We start with a nanobody modelled against ribosomal RNA small subunit methyltransferase D from the Terrabacteria group.

The starting nanobody: QVQLQESGGGLVQAGGSLRLSCAASGTSFRRQRFGWYRQAPGKERELVASISRLGSTNYADSVKGRFTISRDNAKNTVYLQMNSLKPEDTAVYYCAVLAFSLGTNSYEPLYWGQGTQVTVSS

Its target: MTRIVAGVAGGRRLRVPPAGTRPTSDRVREALFSMLCARMDFDGIRVLDLYAGSGALGLEALSRGASHALLVESDRKAAAVVRGNIADLGLPGAELRPGTVSSVLSTPPAEPYDLVLSDPPYALDAIQITADLTALTTNNWLYPDALVVVERATRSPETTWPPGFSPQRTRRYGETRIESADYEPR

Every structure and outcome here is computed, and none comes from an experiment. Residues are numbered sequentially along each chain, not by an antibody scheme.

The nanobody sits over the end of a target helix, C37 to R39, and the acidic loop that follows. Its CDR1 and CDR2 loops offer R31, R33 and R53 to the target's aspartates, while in CDR3, F100 and L110 rest on the helix. Each candidate makes edits to the template, our best nanobody so far.

## Candidate 1

We begin with R to K at position 31 and S to H at position 52. The arginine hydrogen-bonds to the target's backbone at R39 and D145 and pairs with D182; the serine bonds to target D43. This candidate ranks worse. The lysine loses the R39 bond, and binder R53 gives up contacts with target D41 and D114, though either edit could be responsible.

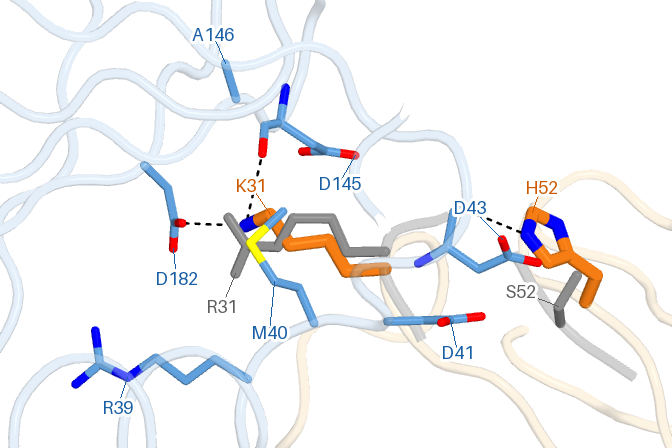
R to K at position 31 and S to H at position 52 near target D43 and D145, with old side chains gray, new ones orange and target residues blue. Here and below, any dashes link polar atoms that lie close in one sampled model; a bond that most other predictions lack is treated as absent in the text.

## Candidate 2

Next is Q to P at position 32, where glutamine bonds to the backbone of target R39. The edit is predicted to be severely damaging. No reliable pose emerges, perhaps because proline cannot donate that bond and constrains the loop.

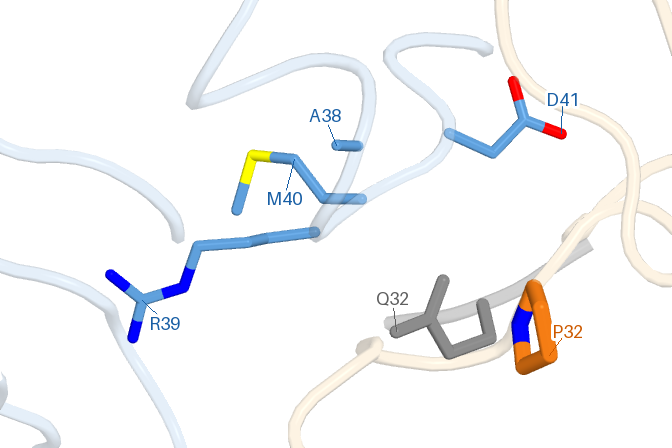
Q to P at position 32, beside target A38 to D41.

## Candidate 3

Here we pair R to I at position 30 with L to Y at position 110. The arginine bonds to the backbone of target P144, and the leucine lies against target A38. By the score, the pair is inferior. The nanobody's placement becomes uncertain, leaving no contacts to interpret.

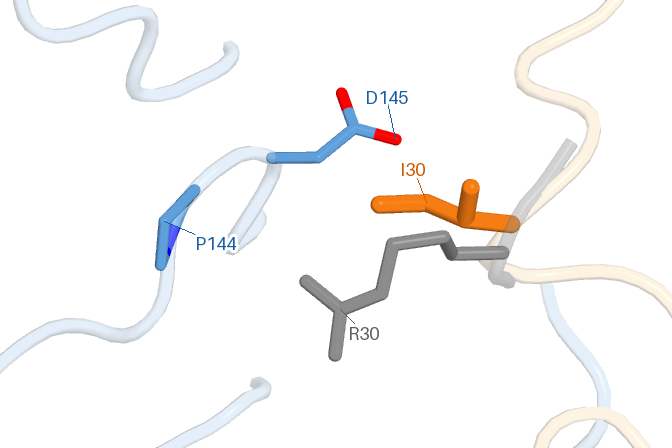
R to I at position 30, near target P144 and D145.

## Candidate 4

Now take S to D at position 52 and L to F at position 110, whose old residues touch target D43 and A38, respectively. The candidate ranks far worse, with no dependable pose. Repulsion between the new aspartate and D43 is plausible, but we cannot separate the edits.

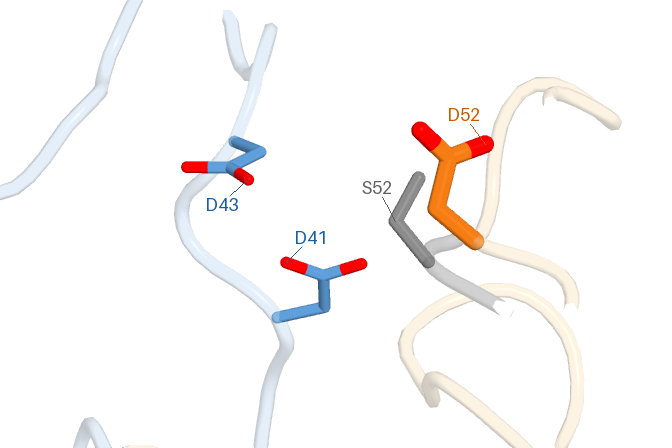
S to D at position 52, facing target D41 and D43.

## Candidate 5

Consider R to P at position 33 with R to K at position 53. The first arginine forms salt bridges with target D41 and D43, the second with D114. The predicted damage is large. The complex cannot be modelled with confidence; lost charge pairing or a distorted loop might contribute.

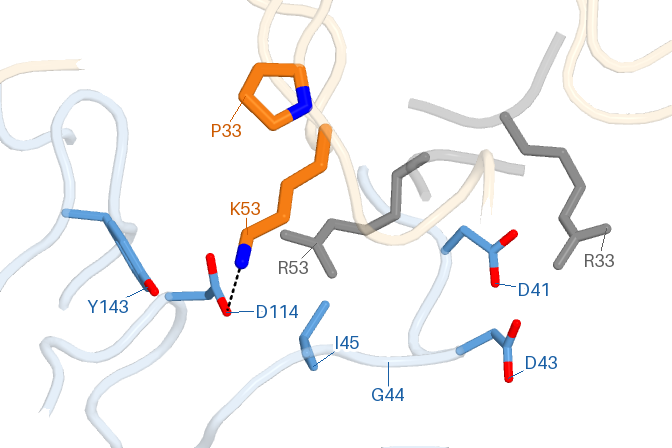
R to P at position 33 and R to K at position 53, around target D41, D43 and D114.

## Candidate 6

The edit is L to R at position 110, where leucine rests on target A38. It ranks worse. Arginine still reaches A38, but binder R31 loses its bond to target R39. Extra positive charge near R39 may be unwelcome at this position.

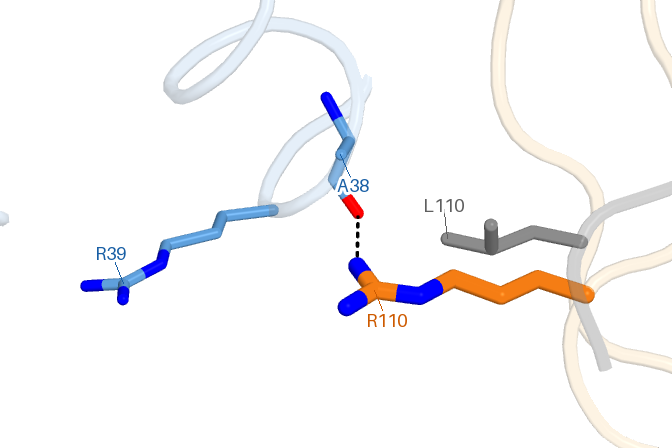
L to R at position 110, beside target A38 and R39.

## Candidate 7

We turn to L to N at position 54, where leucine only grazes target D43 and G44. This ranks better and becomes the template. Asparagine settles against D43, although binder R30 loses its bond to target P144. A polar amide probably suits this acidic surface better than a hydrocarbon does.

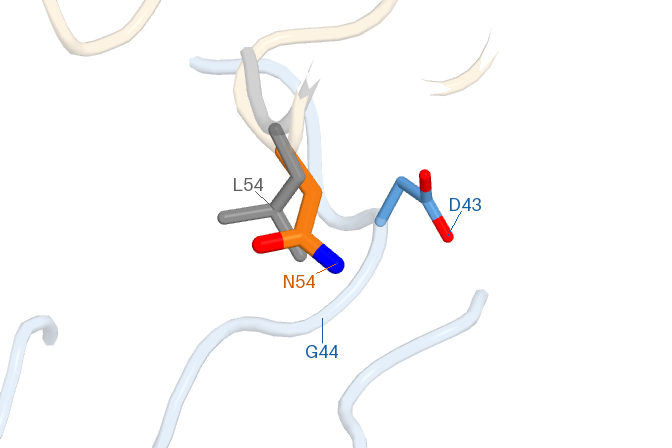
L to N at position 54, near target D43 and G44.

## Candidate 8

With Q to W at position 32, we replace the glutamine that bonds to target R39's backbone. The result is far inferior by the score. Tryptophan covers target A38, R39 and M40 without making that bond, and binder L102 leaves target A6 and E30. Bulk seems a poor substitute for the hydrogen bond.

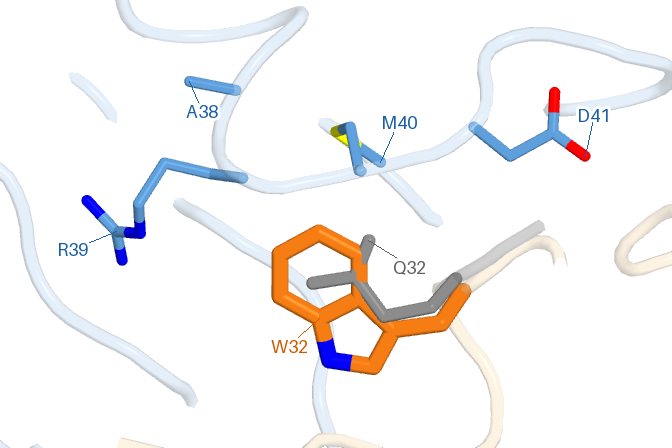
Q to W at position 32, against target A38 to D41.

## Candidate 9

Now comes S to K at position 52, where serine hydrogen-bonds to target D43. It ranks far worse. Lysine does form a salt bridge with D43, but binder R53 loses its bond to that residue's backbone. The longer side chain may disturb its neighbours more than its charge repays.

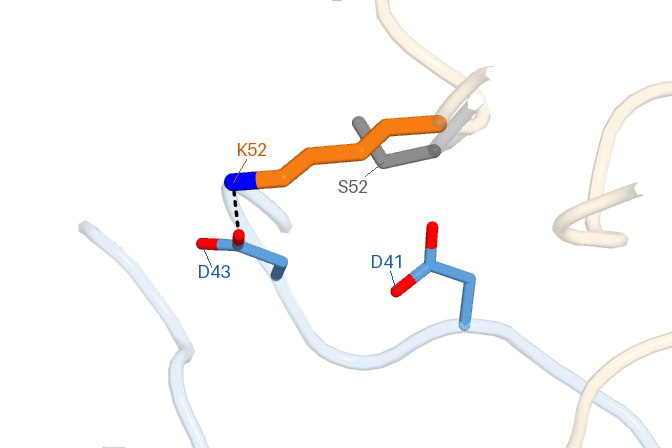
S to K at position 52, facing target D41 and D43.

## Candidate 10

We combine S to A at position 28 with R to Q at position 31. The serine skims target D145; the arginine's partners include target R39, M40, D145 and D182. Together the edits are predicted to be highly damaging. Alanine contacts D145, while glutamine loses the R39 bond and D182 salt bridge, possibly with too little in return.

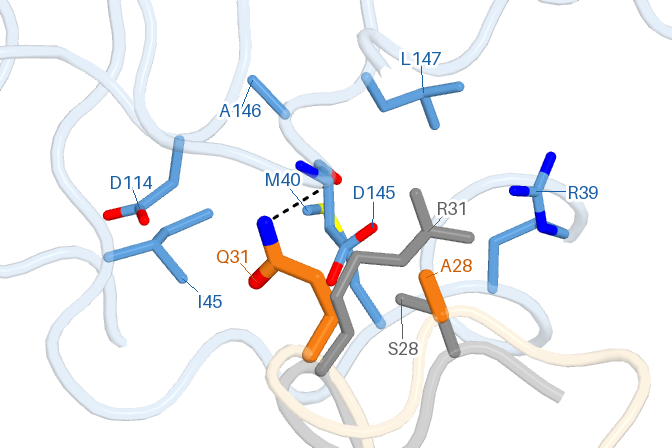
S to A at position 28 and R to Q at position 31, near target M40 and D145.

## Candidate 11

This time S to K at position 52 comes with A to P at position 99. The serine bonds to target D43, and the alanine lightly brushes target C37 and A38. The pair ranks far worse and yields no trustworthy pose. Since the lysine is damaging alone, proline's share is unknown.

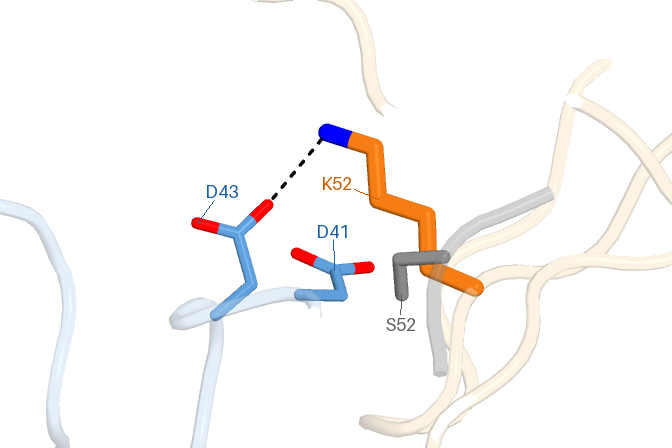
S to K at position 52, beside target D41 and D43.

## Candidate 12

Next are R to F at position 31 and L to I at position 102. The arginine lies on target M40 and pairs with D182; the leucine touches target A6 and E30. By the score, this is much inferior. Phenylalanine meets target M40, D114 and D145, and isoleucine shifts to target S34 and R64. Either the rigid ring or the shift could be costly.

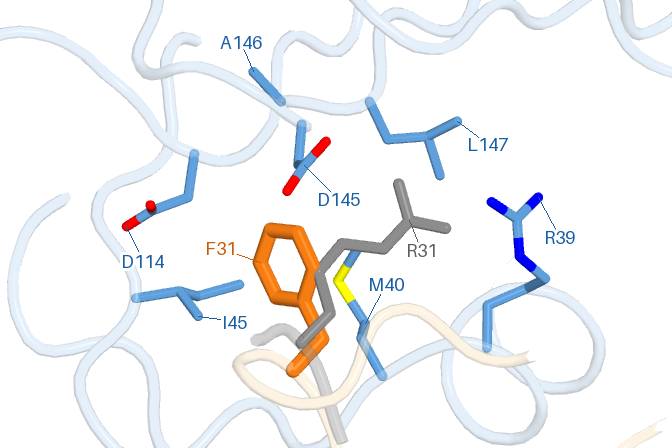
R to F at position 31, among target M40, D114 and D145.

## Candidate 13

Take Q to R at position 32, again replacing the glutamine bonded to target R39's backbone. The edit is predicted to be advantageous and joins the template. Arginine bonds to the backbone of target A38 and lies along R39, although binder R31 loses its own R39 bond. A flexible donor probably suits the exposed carbonyls at this helix end.

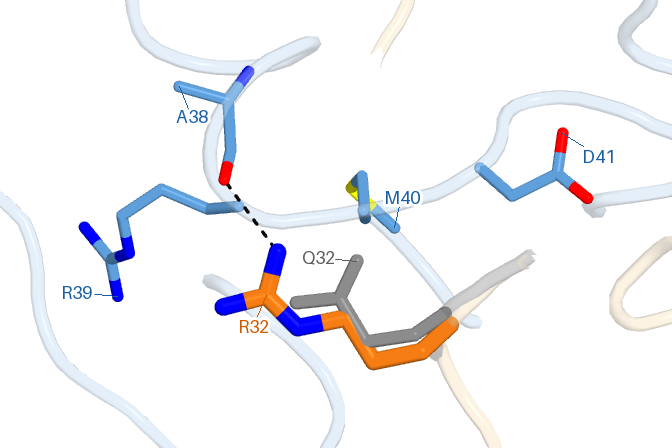
Q to R at position 32, beside target A38 and R39.

## Candidate 14

We move to G to E at position 103, where glycine has no lasting contact with the target. The ranking is about the same, and the template stays. Glutamate finds no steady partner either, which likely explains the indifference.

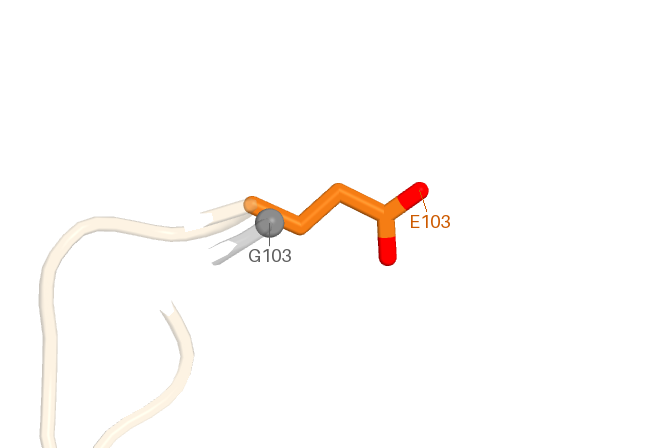
G to E at position 103, with no target residue close enough to draw.

## Candidate 15

Here the edit is S to T at position 28, whose serine now touches and hydrogen-bonds to target D145. It is predicted to be tolerated, with no real gain, and is not kept. Threonine retains the contact without the bond, suggesting that the bond matters little.

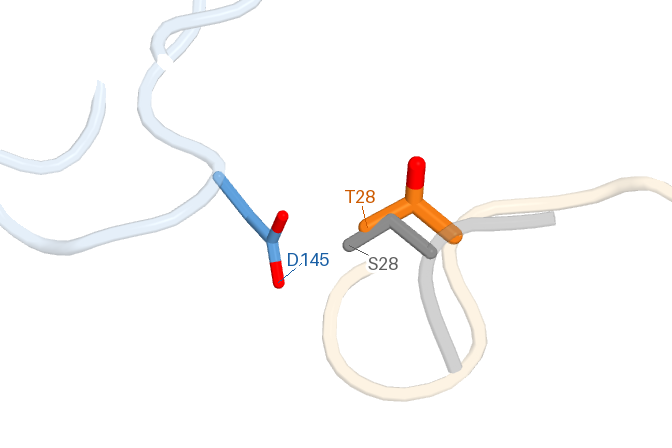
S to T at position 28, next to target D145.

## Candidate 16

Now we pair R to L at position 31 with L to S at position 102. The arginine bridges to target D182 but sits near positively charged target R39; the leucine touches target E30. This candidate ranks better, and both edits enter the template.

The new leucine fits against target M40, D114 and D145 and keeps the backbone bond to D41, while the serine scarcely reaches target A6. Nonpolar packing and relief from repulsion may outweigh the salt bridges lost here and at binder R53. Still, neither edit is tested alone, and phenylalanine reaches the same residues in a much inferior candidate.

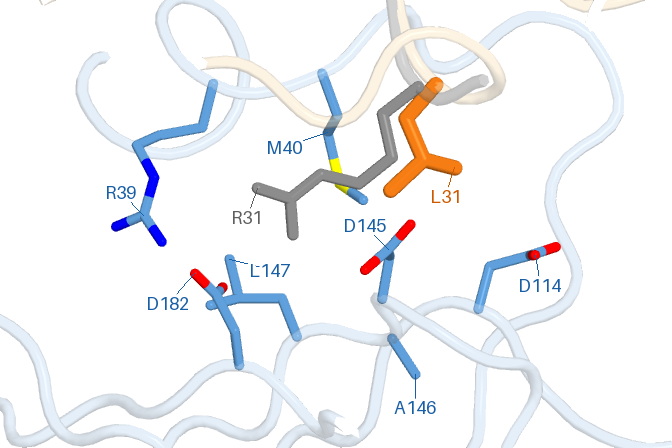
R to L at position 31, among target R39, M40, D114 and D145.

## Candidate 17

Consider R to K at position 32 and R to H at position 53. These arginines bond to the target's backbone, the first at A38 and R39, the second at D41, D43 and G44. The combination is far inferior by the score. The A38 and G44 bonds disappear, as does binder S52's bond to D43. Arginine's ability to reach several acceptors may be what is missing.

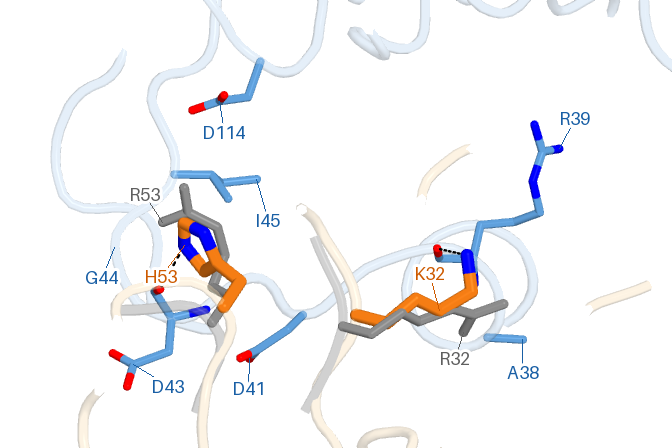
R to K at position 32 and R to H at position 53, along target A38, R39, D43 and G44.

## Candidate 18

We take R to K at position 33 with A to M at position 99. The arginine forms a salt bridge with target D41, and the alanine just reaches target C37 and A38. This ranks far worse. Methionine presses against both helix residues, but the salt bridge goes, and binder S52 and R53 lose bonds to the acidic loop. That loosening may explain the drop, whichever edit causes it.

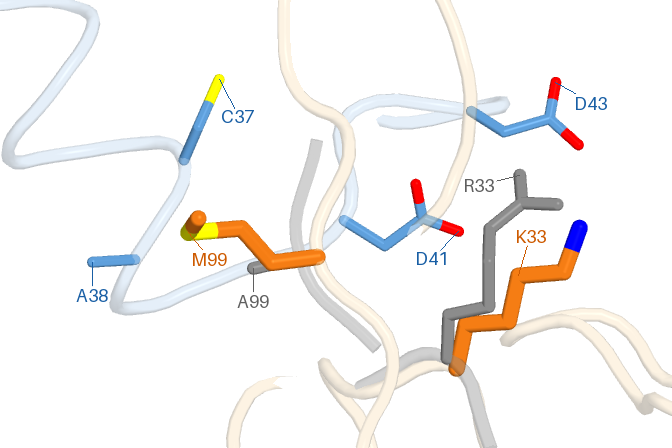
R to K at position 33 and A to M at position 99, near target C37, A38, D41 and D43.

## Where this leaves us

The best design overall is candidate 16: QVQLQESGGGLVQAGGSLRLSCAASGTSFRLRRFGWYRQAPGKERELVASISRNGSTNYADSVKGRFTISRDNAKNTVYLQMNSLKPEDTAVYYCAVLAFSSGTNSYEPLYWGQGTQVTVSS

It carries R to L at position 31, Q to R at position 32, L to N at position 54 and L to S at position 102. It ranks far better than the start, and its interface is predicted with confidence.

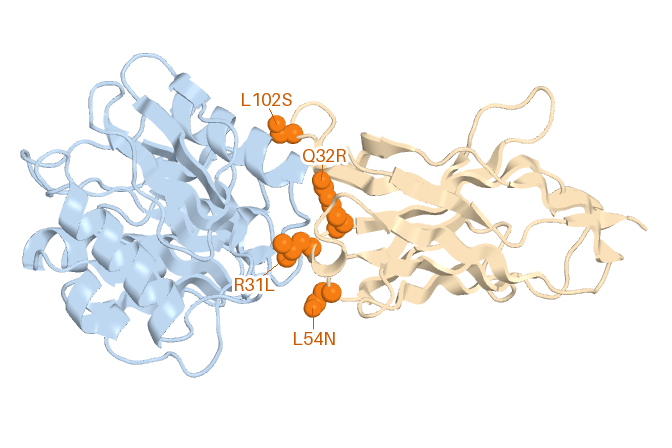
The final complex, with the target pale blue, the binder pale orange and side chains that differ from the start as orange spheres.

So what does this target want? The predictions favor a binder whose positions 31 to 33 and 52 to 54 follow the target from A38 to I45. On the binder, that means R32 and R53 to bond with backbone, R33 to pair with aspartate, a small hydroxyl at S52 and a polar amide at N54. They also favor aliphatic L31, at least alongside S102, with F100 and L110 left resting on the helix. Binder positions 28 and 103 appear more forgiving.

They disfavor proline or tryptophan at position 32, lysine at 52, arginine at 110, and the combinations that replace binder R33 or R53. Above all, they favor preserving the hydrogen bonds along the helix end and acidic loop over adding a salt bridge or more bulk at their expense.